Student: The target is a HicB-like antitoxin domain-containing protein from Bacteroidota.

Target sequence: MTITAIIEQGEDGWLVGQLKEFPAVIDQGKTVEELKQNLLAGLQFYLEVQADLTTQEYAGRTYTQESLVA

Starting binder: QTYPPRVPWKKKKNGKPPSGLYVSFDEENDRVIARPADPVPEEVMEEQLILAKAWLKKKKKKGISKEGEEEAEEAIEVLEELLEALR

A model of the two together, with the target as the first chain:
Amino acid sequence: MTITAIIEQGEDGWLVGQLKEFPAVIDQGKTVEELKQNLLAGLQFYLEVQADLTTQEYAGRTYTQESLVA
Amino acid sequence: QTYPPRVPWKKKKNGKPPSGLYVSFDEENDRVIARPADPVPEEVMEEQLILAKAWLKKKKKKGISKEGEEEAEEAIEVLEELLEALR
């Protein structure tokens, strides 16, 4: 799976980026590299929030968890 | 990491509020960075509102400055107002 940043020229020399696959992850930077780092940090936070919301759906229920990361 | 200066809403021409808002989170300085934007899809703004609220809740437990808290609350308020106008 590829994660793609859509990048536009913003105001005052700033770049603005939005993740194509996760549209709510939006950030800015002075360079493409700086913007990519900010977007990746934003994605990590987005995923943490989504994971918490998913776990909340199981409040009061019996479940187990297994990691799929190799 | 550096972020642009916060662009206050008072820079909007003719006193009109923005039609949309982008938010991002400066983890180094514990600040919400908010920018006026062209209209964004309602569902994107809804997710950004959820993120902003979660971010502020986390930072309050870690001891965010009063200025950082007020900036985050202002961004949340604007997002809520924009979403209410669409509904």

Tutor: Every structure and change in binding here is predicted, not measured.

Student: Round one changes the binder's R to E at position 35 and W to R at position 55. R35 contacts target V16 and hydrogen-bonds to target Q28, while W55 rests on target F45. What happens?

Tutor: Predicted affinity is much lower. E35 loses steady contact, R55 still meets target F45, and the binder shifts, breaking its S24 hydrogen bond to target Q28. Either the lost R35 contacts or the lost aromatic ring could be responsible.

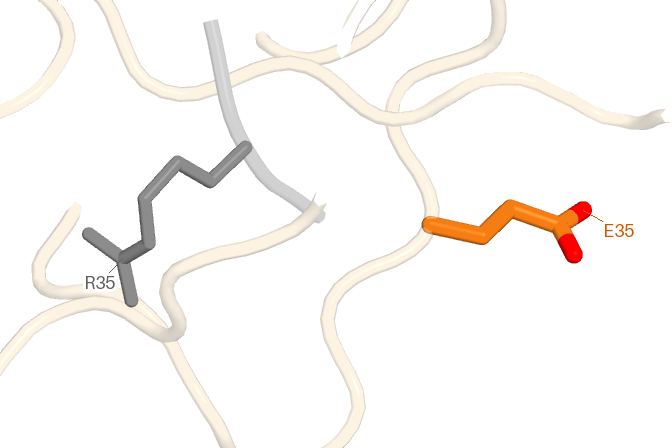
R to E at position 35, with the old binder overlaid on the new pose: old side chain gray, new orange, and no target residue (otherwise blue) within range. Dashes in these pictures mark polar contacts in a single prediction; only those that persist from model to model count as bonds in the text.

Student: Round two tries Q to T at position 1, E to F at position 47 and L to W at position 51. Q1 has no steady contact, E47 touches target A24 and hydrogen-bonds to target Y46, and L51 sits against target F45, Y46 and V49.

Tutor: It ranks far worse. The binder cannot be placed reliably, so its contacts are unknown. Two large rings a helical turn apart may crowd the interface.

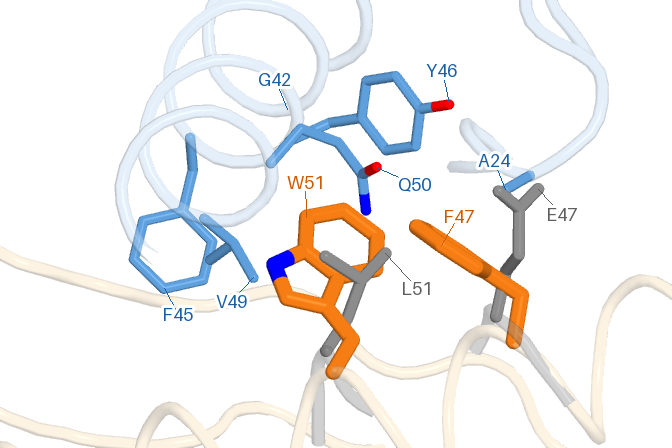
L to W at position 51 and E to F at position 47, with target A24, F45, Y46 and V49.

Student: What about T to K at position 2, R to T at position 35 and Q to M at position 48? T2 grazes target W14, R35 meets target V16 and Q28, and Q48 touches target A24.

Tutor: Predicted affinity is about the same, so the start remains the running best. T35 only brushes target Q28, while M48 reaches target A24 and I26. Added hydrophobic contact may offset the lost hydrogen bond.

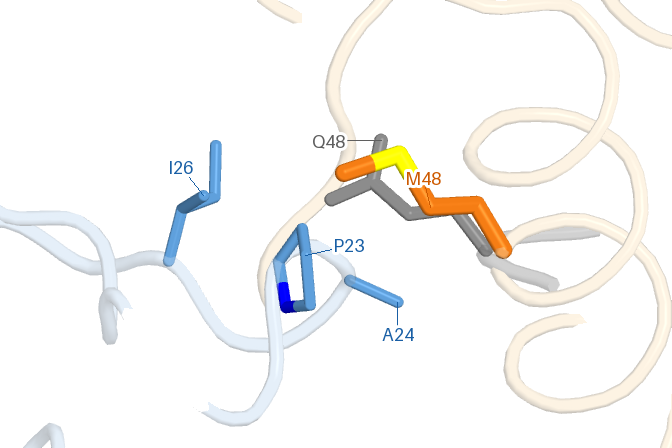
Q to M at position 48, with target P23, A24 and I26.

Student: Round four makes E to F at position 27, a loop site without steady contact, and W to F at position 55, on the helix against target F45.

Tutor: The predicted effect is positive, and this becomes the running best. F27 lies against target A41 and F45, and F55 keeps its contact. Binder K58 gains target F45 and a salt bridge to target D52, and binder Q1 hydrogen-bonds to target N38. Covering a hydrophobic patch plausibly helps, though neither substitution is isolated.

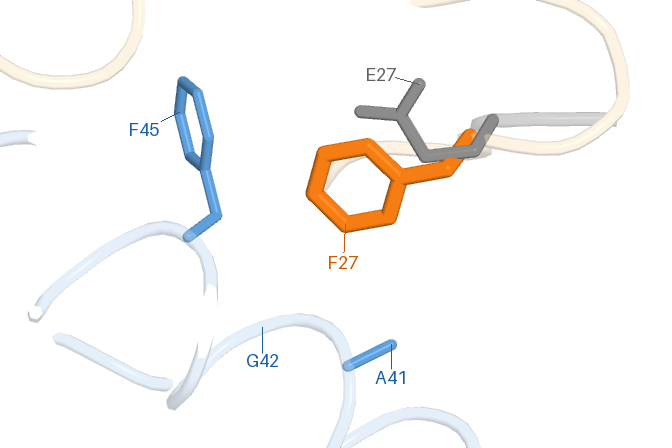
E to F at position 27, with target A41, G42 and F45.

Student: Next come P to V at position 4, F to H at position 25 and E to Y at position 47. P4 touches target W14 and Q28, F25 meets target F45, and E47 bonds to target Y46.

Tutor: The calculation strongly disfavors them. V4 loses contact, H25 stays on target F45, and Y47 hydrogen-bonds to target Q50 instead. Binder Q1, S24 and Q48 lose hydrogen bonds, suggesting a widely disturbed fit.

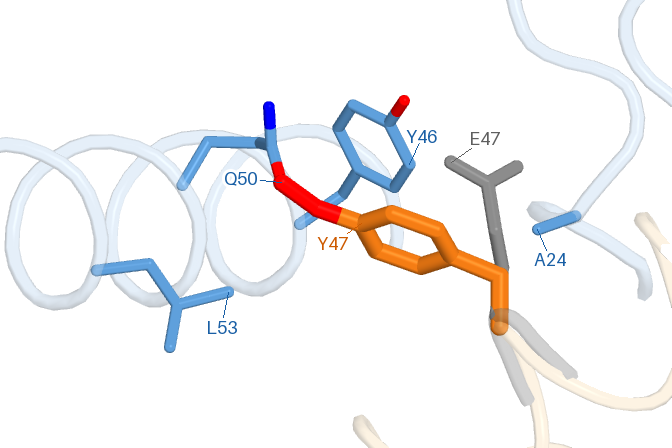
E to Y at position 47, with target A24, Y46 and Q50.

Student: Round six has K to H at position 13, which lacks steady contact, F to K at position 27, against target A41 and F45, and L to I at position 51, against target F45, Y46 and V49.

Tutor: Predicted affinity is far lower. K27 forms a salt bridge with target E48 but leaves target A41, and I51 misses target V49. Binder S24 loses its hydrogen bond too. The new charge pair apparently cannot repay these losses.

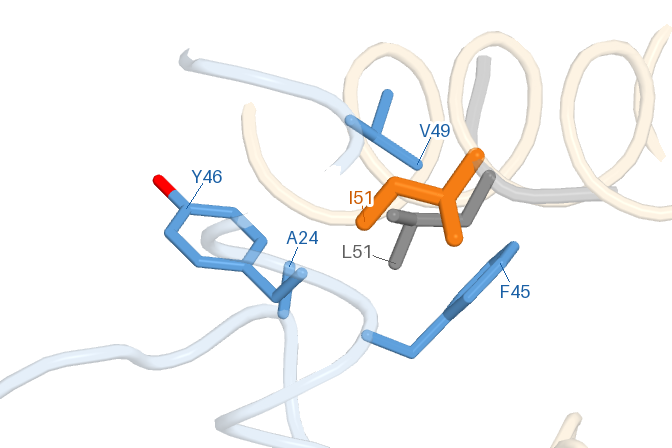
L to I at position 51, with target F45, Y46 and V49.

Student: And Y to F at position 22, F to S at position 27 and E to F at position 47? Y22 touches target I26, F27 covers target A41 and F45, and E47 meets target A24 and Y46.

Tutor: That ranks much worse. F22 spreads across target I26, D27 and Q28, but S27 hardly reaches target F45, and F47 keeps only target A24. Lost aromatic cover and lost hydrogen bonds at binder positions 24, 47 and 48 probably contribute.

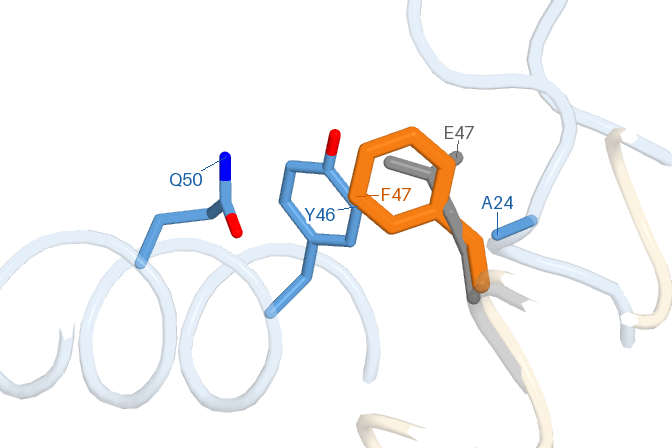
E to F at position 47, with target A24, Y46 and Q50.

Student: Round eight brings T to P at position 2, K to V at position 10 and Y to R at position 22. T2 grazes target E34, K10 has no steady partner, and Y22, on the first strand, contacts target I26.

Tutor: Predicted affinity is higher, giving a new running best. R22 keeps target I26, while P2 and V10 make no steady contact. Binder R35 picks up target V16 and binder V44 adds target A24, although binder Q1 loses its hydrogen bond. The fit may settle better, but no single substitution can be credited.

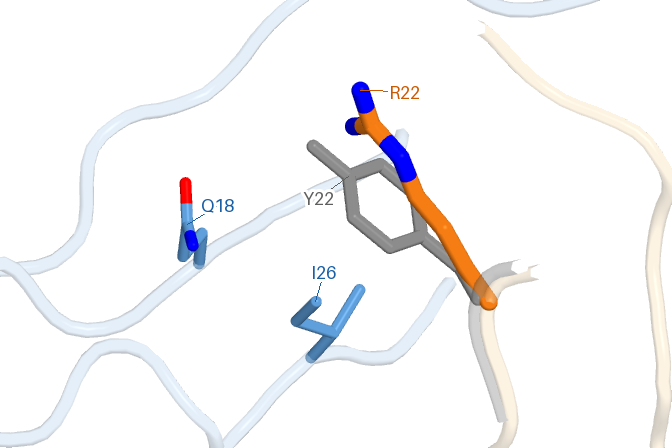
Y to R at position 22, with target Q18 and I26.

Student: How do V to L at position 40 and K to A at position 61 fare? Loop residue V40 skims target I26, and K61 has no steady contact.

Tutor: The predicted effect is neutral, and neither is kept. The longer L40 rests more fully on target I26, without evident benefit.

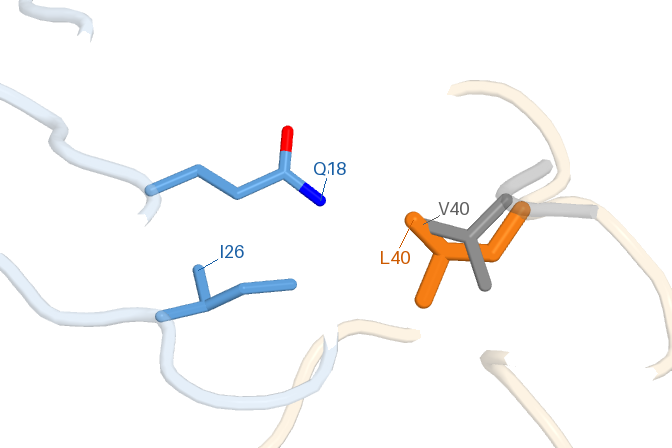
V to L at position 40, with target Q18 and I26.

Student: Round ten tries S to K at position 19 and P to A at position 36, neither in steady contact.

Tutor: The ranking is essentially unchanged, and the running best stays. Both new residues remain off the interface, which probably explains it.

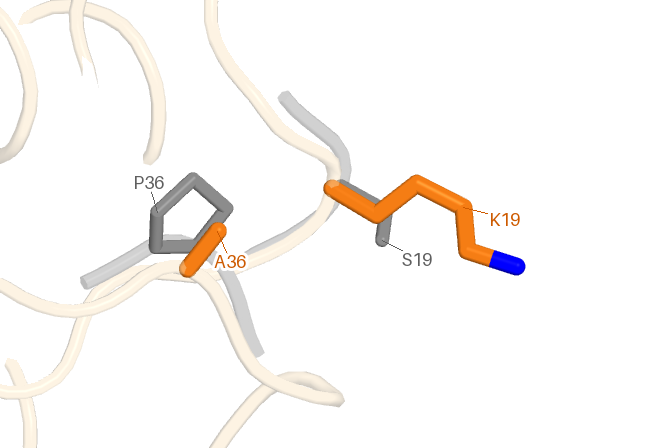
S to K at position 19 and P to A at position 36, with no target residue nearby.

Student: What of F to Y at position 25, against target F45, and V to Y at position 40, just touching target I26?

Tutor: Predicted affinity stays level, so neither carries forward. Y25 keeps target F45, and Y40 leans on target I26. Binder R22 gains target V16 and Q28 while binder R35 and Q48 lose contacts, perhaps an even trade.

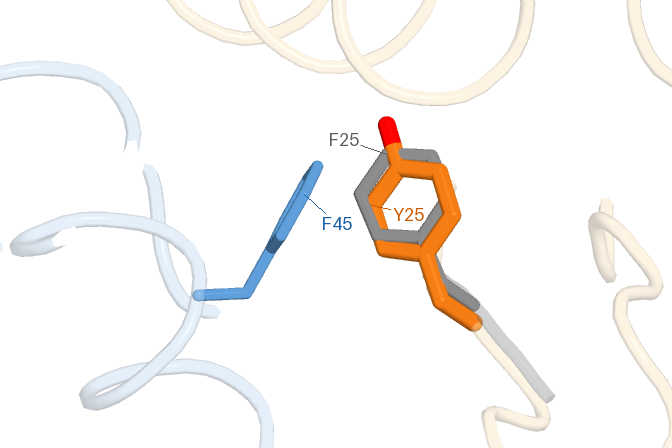
F to Y at position 25, with target F45.

Student: Round twelve combines I to Y at position 33, P to A at position 36 and L to I at position 82. Only I33, on the second strand, reaches the target, brushing its Q28.

Tutor: The predicted effect is negative. None of the new residues holds a contact. Binder R6 gains a salt bridge to target D27, but losing binder R35's contact with target V16 and binder V44's with target A24 may outweigh it.

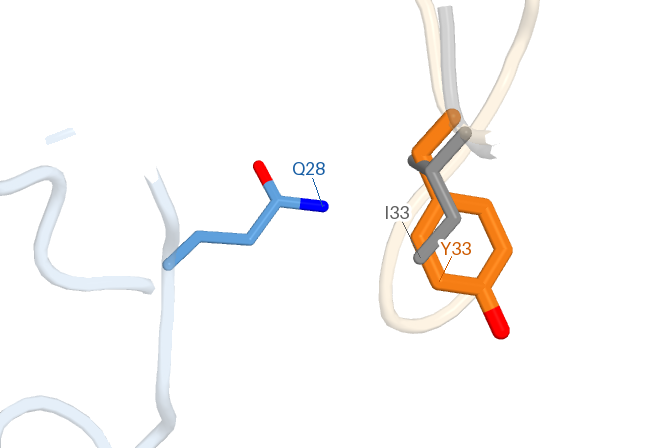
I to Y at position 33, with target Q28.

Student: Suppose I to Y at position 33, beside target Q28, comes instead with E to K at position 73, a second-helix site without steady contact?

Tutor: This ranks far worse. Y33 grazes target Q28, K73 stays clear, and binder K58 loses its salt bridge to target D52. The contacts don't explain so large a drop, though tyrosine 33 features in both disfavored rounds.

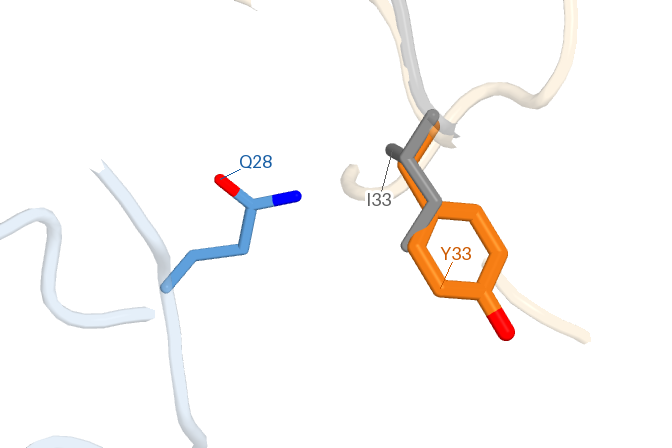
I to Y at position 33, beside target Q28.

Student: Round fourteen makes S to M at position 24, F to Y at position 25 and F to Y at position 55. S24 touches target D27 and hydrogen-bonds to target Q28. Both phenylalanines meet target F45.

Tutor: The predicted effect is strongly negative. The binder shifts, and its M24, Y25 and F27 lose their contacts, though Y55 retains target F45. Since Y25 is tolerated in round eleven, suspicion falls on bulky M24, which lacks serine's hydroxyl, or on Y55.

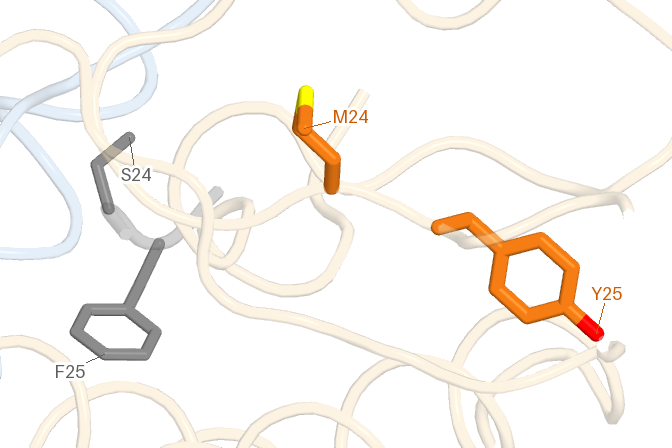
S to M at position 24 and F to Y at position 25, with the old binder overlaid on the new pose and no target residue nearby.

Student: Then P to T at position 2, P to R at position 4 and L to F at position 51? P2 lacks steady contact, P4 skims target W14 and Q28, and L51 meets target F45, Y46 and V49.

Tutor: They are heavily disfavored by the calculation. T2 and R4 hold no contact, F51 trades target F45 for target A24, and binder S24 and E47 lose their hydrogen bonds. The ring may fit poorly in leucine's place.

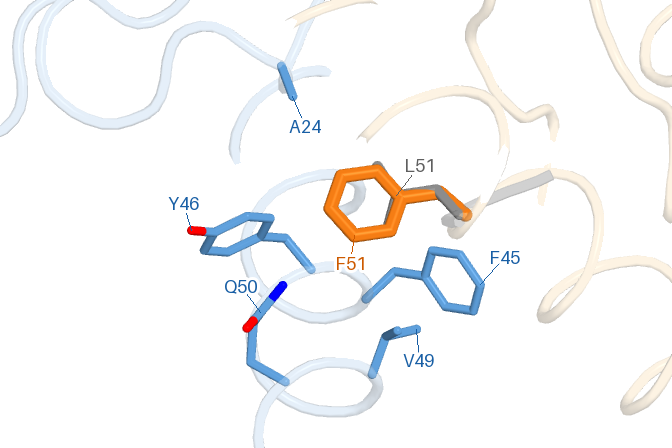
L to F at position 51, with target A24, F45, Y46 and V49.

Student: Round sixteen pairs N to G at position 14, a loop site without steady contact, with V to L at position 40, which grazes target I26.

Tutor: Predicted affinity hardly moves, and the running best stands. G14 stays off the interface, and L40 again meets target I26, a contact that seems to add little.

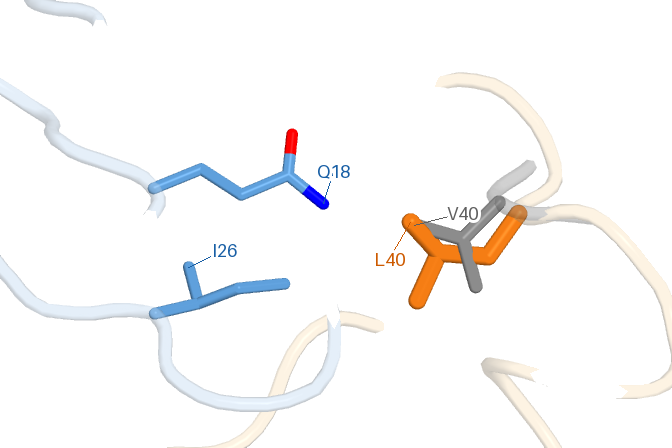
V to L at position 40, beside target Q18 and I26.

Student: Which design is best overall?

Tutor: The one from round eight, which ranks far better than the start and has a confidently predicted interface. It carries T to P at position 2, K to V at position 10, Y to R at position 22, E to F at position 27 and W to F at position 55.

Final binder: QPYPPRVPWVKKKNGKPPSGLRVSFDFENDRVIARPADPVPEEVMEEQLILAKAFLKKKKKKGISKEGEEEAEEAIEVLEELLEALR

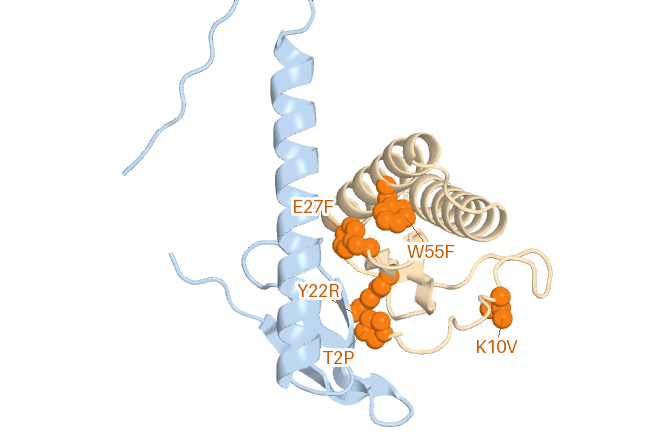
The final complex, with the target pale blue, the binder pale orange and side chains that differ from the start as orange spheres.

Student: What does this target want from a binder?

Tutor: The predictions favor hydrophobic cover around target F45: aromatic rings at binder positions 25, 27 and 55, with leucine at 51 also reaching target Y46 and V49. Binder K58 adds salt bridges to target E48 and D52. Elsewhere, binder R22 rests on target I26, and binder V44 and Q48 meet target A24.

They also favor hydrogen bonds from a small serine at binder position 24 to target Q28, and from glutamate at 47 to target Y46. Extra bulk at binder position 40 brings no evident gain. Designs with rings at 33, 47 or 51, polar residues at 27 or methionine at 24 are disfavored, although these substitutions always come with others, so their individual roles remain inferences.